# Designing an antibody against an Lcl C-terminal domain-containing protein

The binder covers a surface of strands rich in aromatic side chains, bordered by a helix and by loops bearing charged residues. This surface belongs to a bacterial Lcl C-terminal domain-containing protein, and the binder is an antibody Fv. All structures and binding outcomes here are predictions from modeled complexes of the two, not measurements.

Target sequence: MSQPKYIKIGADGAHLPDDATEWVAVHLPEHGLTFSATSVVDEDVPHADCEAACKALTLTGHSDWDLPTIDELQLLIDRSRYNPAIDTDFFRDIQSDWYWSKTPAAWSSSAAWLVGFYIGSVSYYRRHGGGFALAVRRSGQ

Starting design: VH: EVQLVESGGGLVQPGGSLRLSCAASGFTFSRFDMSWVRQAPGKGPEWVANIRFYDGITHYVDSVKGRFTISRDNAKNSLYLQMNSLRAEDTAVYYCARANSPGSEYDYWGQGTLVTVSS VL: DIQMTQSPSSLSASVGDRVTVTCRASEFISKRVNWYQQKPGKAPKVLIYAADYLESGVPSRFSGSGSGTDFTLTISSLQPEDFATYYCQQHKLGPVTFGQGTKLEIK

Predicted starting complex, target first:
């Protein structure tokens, strides 16, 4: 039996049915990852502020949230949609804009990779530029 | 030192074609998005086309879609713009520009190559 | 498309003057604005990125400010080499667009 792609997670960490109207995180059972359902910052901010917001986050009874790698963040792209290119049945209040990853650009530590959820783009940006962030937890953390 | 050198501009009649080239040096060309930006006489710059380094996806300003094709050859450190069905309003200096961020901070530009489309 | 409207279109100033150029976006663009300087016969050169961060090698007399829709480039004490045309550029949403420019001329 195949696993569902996404599972809604309640504030207490409970796995919820797909028709739940209140949830705070989204679990990807195939990958052992749990993402915040919304951005951890209210506006596009520098990379360091997004890292700090993930470090300060307490959600689902856990405080080990991190900024996702570019490979982890790309898992959320749904190019069958646009504006935003993500499953809005599970991810809430997503801006059709750039979301930071923790992955540095190989050629410059002053830049990091990000995903644009307008059409499902992947690029990089200097860390002082503005971006949003979804936080991630990894199984066994 | 980063250098971008455009070539291939010239005078052409409406409906004609030109191919612009941009030779890049002094940086790892394959790791950067690249754009063509043009500037008509007495006007501000206008973005024309972009090609992303990560996946090779291209984007064009609406006025050139279907007529212009941006491409790159990472082995030759070169960027190209094939311009077909040229119109008088395409007359401009065409710059090769290195993009330093998504949606493009252009931190290095070439000196430009002039394209004149006139009968 | 997001339109960028610069003001003034041109101005005359003397060496040592404080000069201010403004740029207004047709919709919210947060801080996704760059400023460029262009001298006659030359390509534009980036001065400011992310509305208020100075590009490496640019003199500290240049500064930027603003967020949202209204942005300002300031030159605190004008030097002879600063006579040029200045452009703002947004990159929040494609296509990227430039302002029409502000020509800064010697008085």

Binder residues are marked VH or VL and numbered sequentially along each chain. Each trial alters the parent, meaning the best design so far, and is compared with it.

1. Does leucine in place of VL Tyr53 make the antibody bind better? Prediction: no, it binds worse. In the parent, this CDR-L2 tyrosine rests against target His128. The variant cannot be placed reliably on the target, so we can only infer that a flat ring suits the histidine better than a branched side chain. Tyrosine stays.

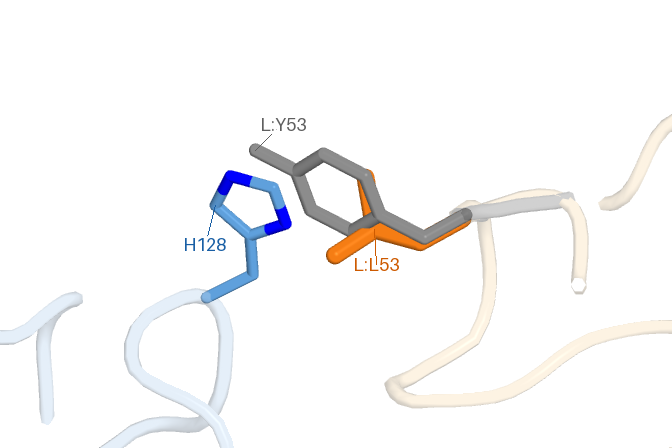
Leucine in place of VL Tyr53 near target His128, overlaid on the parent's pose, with the old side chain gray, the new one orange and the target blue. The close-ups each come from a single predicted structure, whose polar contacts are dashed; the description keeps to bonds found in a majority of the models.

2. Do tyrosines in place of VL Ser30 and VL Arg32 undermine what the parent does well? Prediction: yes, severely. In the parent's CDR-L1, the serine hydrogen-bonds to target Asp44, while the arginine forms salt bridges with target Asp44 and Asp97 and bonds to the Gly130 backbone. The variant has no dependable pose and is dropped. Bulky, neutral rings probably suit this acidic patch poorly, though neither change can be blamed alone.

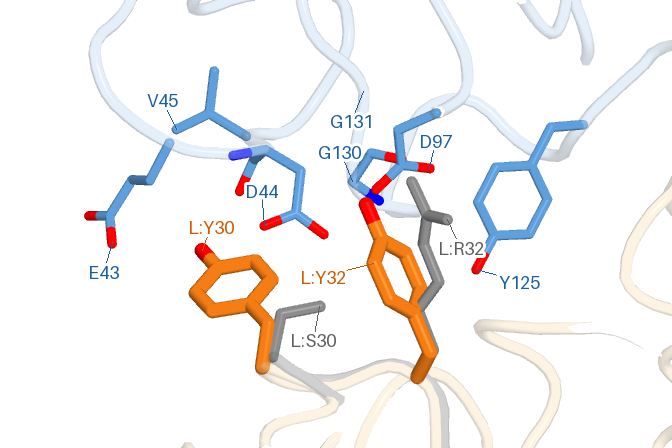
Tyrosines in place of VL Ser30 and Arg32, overlaid on the parent's pose near target Asp44, Asp97 and Gly130.

3. What is the call on glycine in place of VL Ser30: keep, cut or indifferent? Prediction: cut, as binding worsens. Glycine only grazes target Asp44 and lacks the hydroxyl that bonded to it, which suggests that this hydrogen bond is useful.

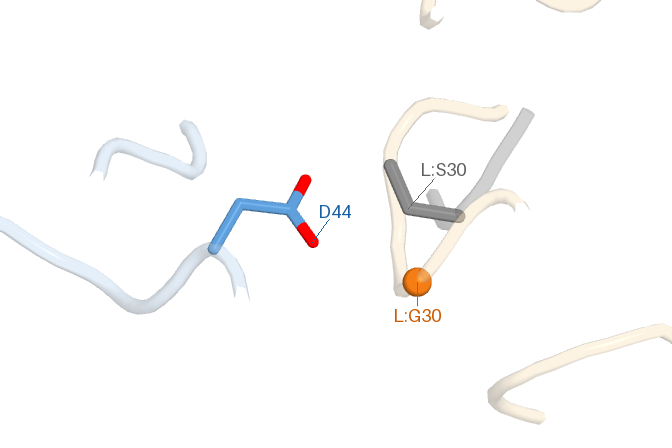
Glycine in place of VL Ser30, beside target Asp44.

4. What is the net effect of serine in place of VL Glu55? Prediction: a large loss in binding. The CDR-L2 glutamate forms a salt bridge with target Arg126. The variant's placement is uncertain, but serine is both uncharged and much shorter, and either difference could matter beside the arginine. The parent stands.

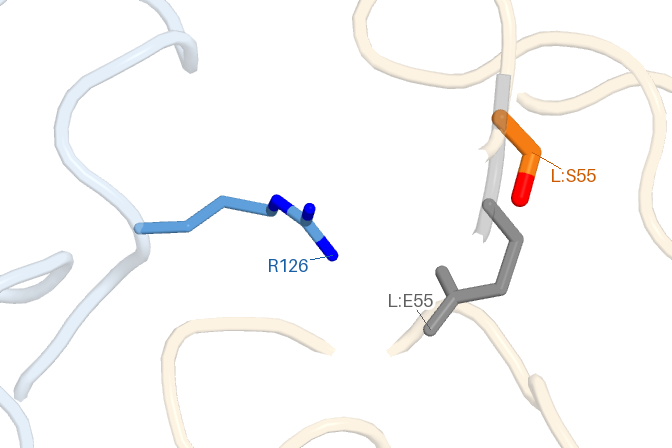
Serine in place of VL Glu55, with target Arg126.

5. Does leucine in place of VH Ser101 improve binding? Prediction: no, binding weakens. This small CDR-H3 residue lies against target Tyr125. Leucine may crowd the spot, although there is no trustworthy pose to confirm it. Serine is retained.

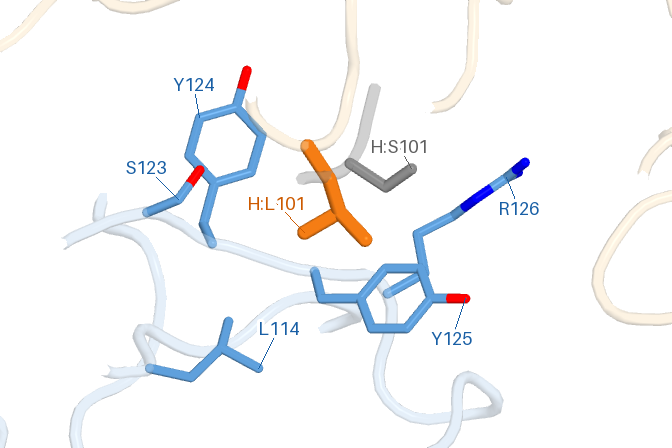
Leucine in place of VH Ser101, overlaid on the parent's pose near target Leu114, Tyr124, Tyr125 and Arg126.

6. Does serine in place of VH Arg52 undermine the parent? Prediction: no, binding keeps pace. The CDR-H2 arginine touches and hydrogen-bonds to target Ser121, whereas serine just brushes target Val122. VH Ala99 and Asn100 lose their contacts with target Tyr124 and Arg126, but VH Asp55 gains a salt bridge to target Arg79, and VL Leu93 meets target Ser96 and Tyr118. Gains and losses seem to cancel, and the parent is unchanged.

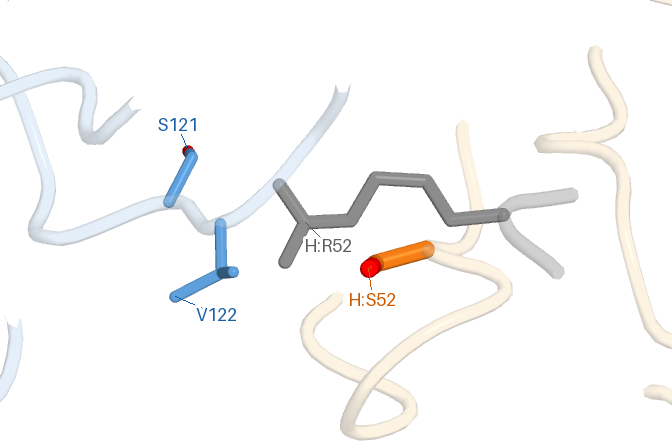
Serine in place of VH Arg52, with target Ser121 and Val122.

7. Keep, cut or indifferent: tyrosine in place of VH Phe53, with asparagine in place of VL Tyr53? Prediction: cut, since binding is far worse. In the parent, the CDR-H2 phenylalanine nestles against target Trp113 and Tyr124, and the VL tyrosine against target His128. The added hydroxyl in VH, the lost ring in VL or both could be responsible, and the variant yields no reliable pose.

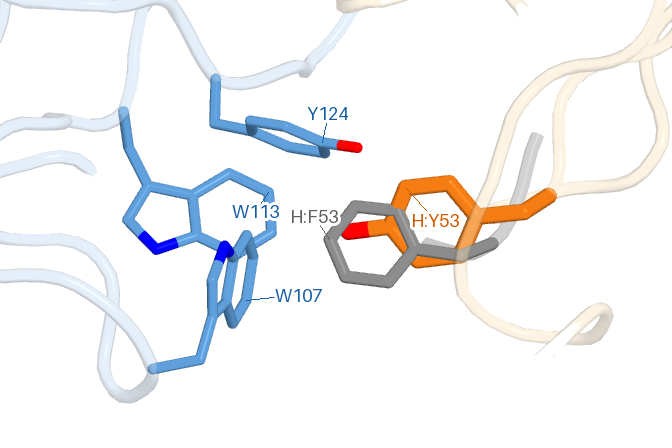
Tyrosine in place of VH Phe53, with target Trp107, Trp113 and Tyr124.

8. What does tyrosine in place of VH Asp33 do to binding overall? Prediction: it brings a large net loss. This CDR-H1 aspartate makes only glancing contact with target Ser123 and Tyr124. How the variant sits is unclear, but a large ring may not fit so near the target strand. Aspartate stays.

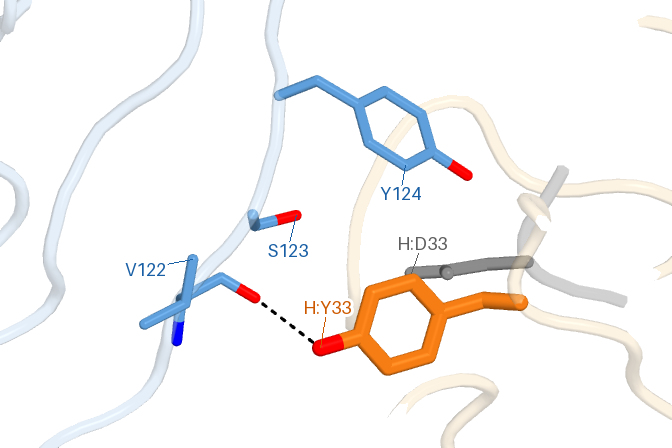
Tyrosine in place of VH Asp33, with target Val122, Ser123 and Tyr124.

9. Does glutamine in place of VL Tyr49 give better binding? Prediction: no, it is much worse. Although a framework residue, the tyrosine leans on target Arg126 and hydrogen-bonds to target His128. Glutamine can form hydrogen bonds too, but presumably cannot replace the ring's broad face. The variant has no convincing pose and is set aside.

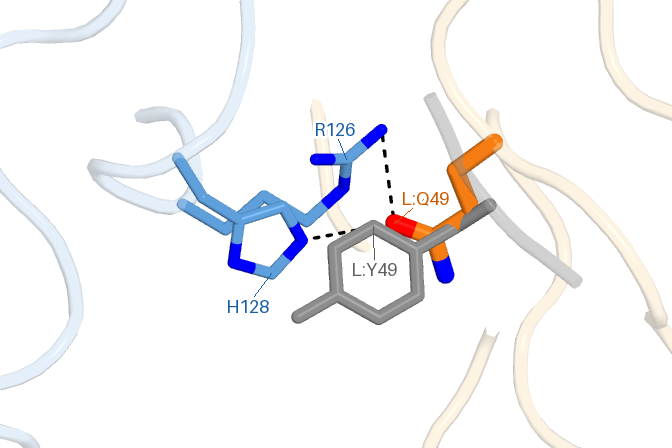
Glutamine in place of VL Tyr49, with target Arg126 and His128.

10. Does tyrosine in place of VH Arg52 undercut the parent's binding? Prediction: no, it builds on it greatly. Tyrosine gives up the hydrogen bond to target Ser121 but still touches that residue and also reaches target Trp98. VH Asp33 now bonds to target Ser123, VH Tyr54 presses against target Gln74, and VH Asp55 pairs with target Arg79, while CDR-H3 loses some contact with target Tyr124 and Arg126. Serine here also allowed the Arg79 salt bridge, so the ring's fit is the likelier explanation. This variant becomes the parent.

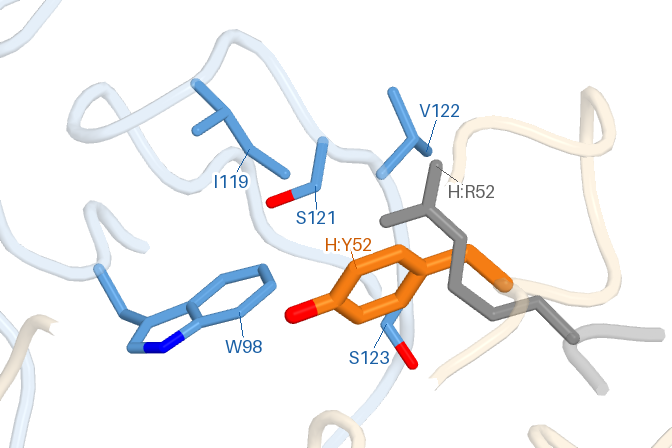
Tyrosine in place of VH Arg52, with target Trp98, Ser121 and Ser123.

11. What is the call on alanine in place of VH Phe32, with isoleucine in place of VL Val96? Prediction: keep, because binding improves. The CDR-H1 phenylalanine only skims target Tyr124, and alanine makes no lasting contact. Neither valine nor isoleucine, in CDR-L3, steadily touches the target. The contacts do not explain the gain, and both changes go forward.

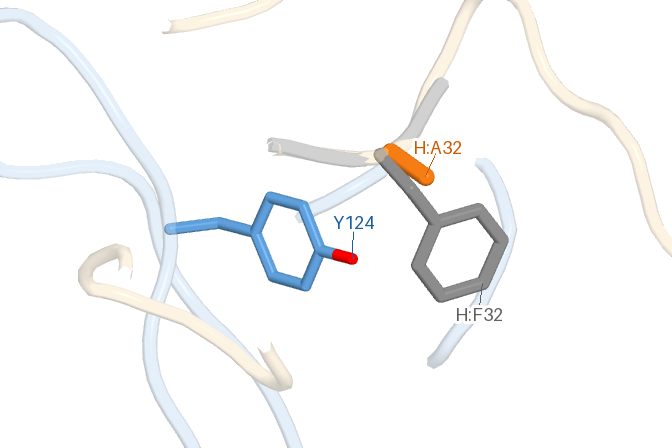
Alanine in place of VH Phe32, with target Tyr124.

12. What is the net effect of phenylalanine in place of VH Ser104, with glutamine in place of VL Glu55? Prediction: essentially none. Neither residue at the CDR-H3 position holds on to the target, and glutamine loses the salt bridge to target Arg126. New contacts may compensate: the VH Arg31 backbone with target Tyr124, VH Pro102 with target Leu114, and VH Glu105 with target Tyr125. The bridge thus seems dispensable in this setting, but neither change is kept.

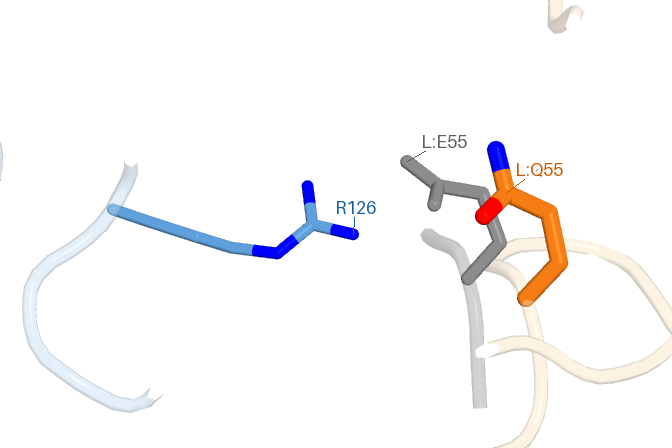
Glutamine in place of VL Glu55, with target Arg126.

13. Do phenylalanine in place of VH Ile57 and leucine in place of VH Pro102 strengthen binding? Prediction: yes, binding goes up. In CDR-H2, phenylalanine covers target Arg79, Ile119 and Ser121, as isoleucine did. In CDR-H3, leucine keeps proline's contacts with target Trp98 and Tyr125, adds Leu114, and bonds through its backbone to target Ser123 and Tyr124. Replacing proline frees a backbone NH, which may help the loop pair with the strand. VH Gly103 also bonds to target Ser123 and VH Tyr54 reaches target Ile70 and Asp71, though VH Tyr52 leaves target Trp98. Both changes are kept, their contributions unseparated.

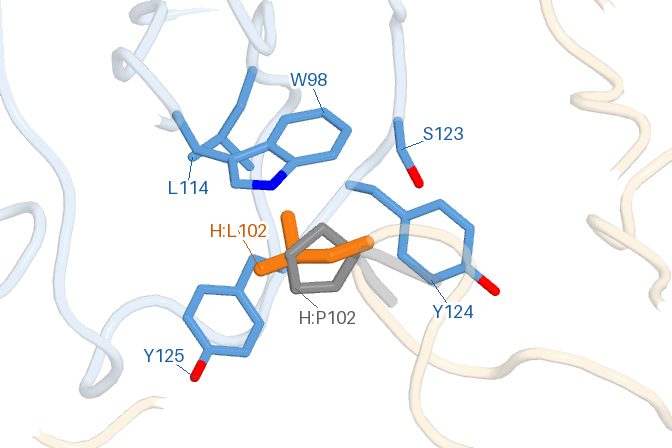
Leucine in place of VH Pro102, with target Trp98, Leu114, Ser123, Tyr124 and Tyr125.

14. Does serine in place of VH Phe53 undermine what the parent does well? Prediction: no, it improves binding. The phenylalanine lies against target Trp107, Trp113 and Tyr124, while serine hardly reaches the latter two. VH Asp33 now packs against target Tyr124 and bonds to it through the backbone, and VL Leu93 meets target Ser96. VH Asn100 loses its backbone bond to target Tyr124, and VL Lys92 its packing against target Asp97. The smaller side chain may let neighboring CDR-H1 settle closer. Serine is kept.

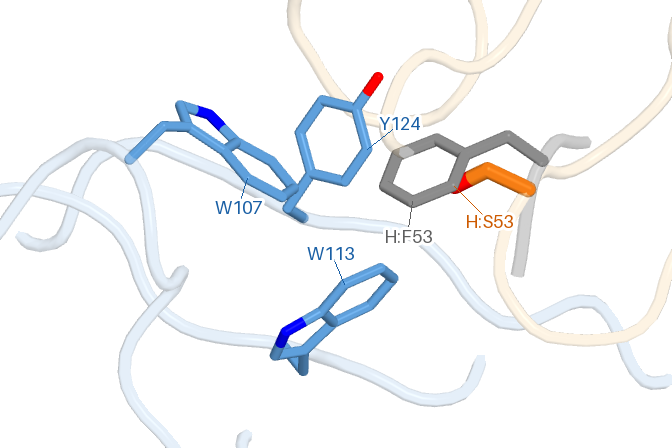
Serine in place of VH Phe53, with target Trp107, Trp113 and Tyr124.

The best design carries VH Ala32, Tyr52, Ser53, Phe57 and Leu102, plus VL Ile96. It is predicted to bind far better than the starting design, with a confidently modeled interface.

Final design: VH: EVQLVESGGGLVQPGGSLRLSCAASGFTFSRADMSWVRQAPGKGPEWVANIYSYDGFTHYVDSVKGRFTISRDNAKNSLYLQMNSLRAEDTAVYYCARANSLGSEYDYWGQGTLVTVSS VL: DIQMTQSPSSLSASVGDRVTVTCRASEFISKRVNWYQQKPGKAPKVLIYAADYLESGVPSRFSGSGSGTDFTLTISSLQPEDFATYYCQQHKLGPITFGQGTKLEIK

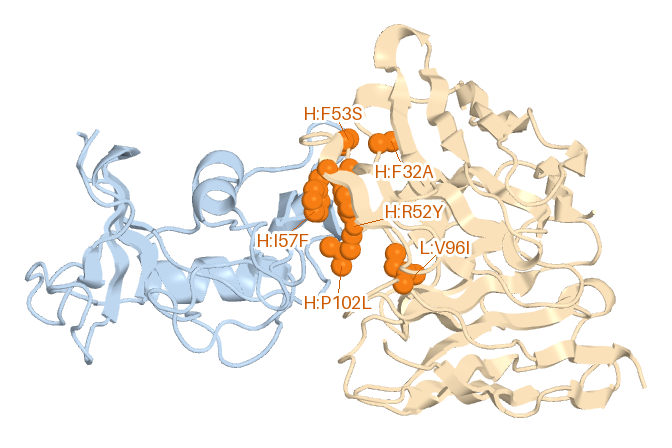
The final complex, with the target pale blue, the binder pale orange and the side chains that differ from the start as orange spheres.

Over the target's strands and helix, the predictions favor aromatic and hydrophobic side chains. Tyrosine at VH 52 has the clearest support, and it is joined by VH Tyr54 and the jointly introduced VH Phe57 and Leu102. Backbone bonds from CDR-H3 to target Ser123 and Tyr124 accompany this packing. Small polar residues are preferred nearby: aspartate at VH 33 and serine at VH 53 and 101.

Around the edge, the favored designs match charges: VL Arg32 and Lys92 with target Asp97, VH Asp55 with target Arg79, and VH Glu105 and VL Glu55 with target Arg126. They also keep the VL Ser30 hydroxyl for target Asp44, and the VL Tyr49 and Tyr53 rings for target His128. The predictions argue against removing those groups, shrinking VL 55 to serine, putting tyrosines at both VL 30 and 32, or adding bulk at VH 33 or 101.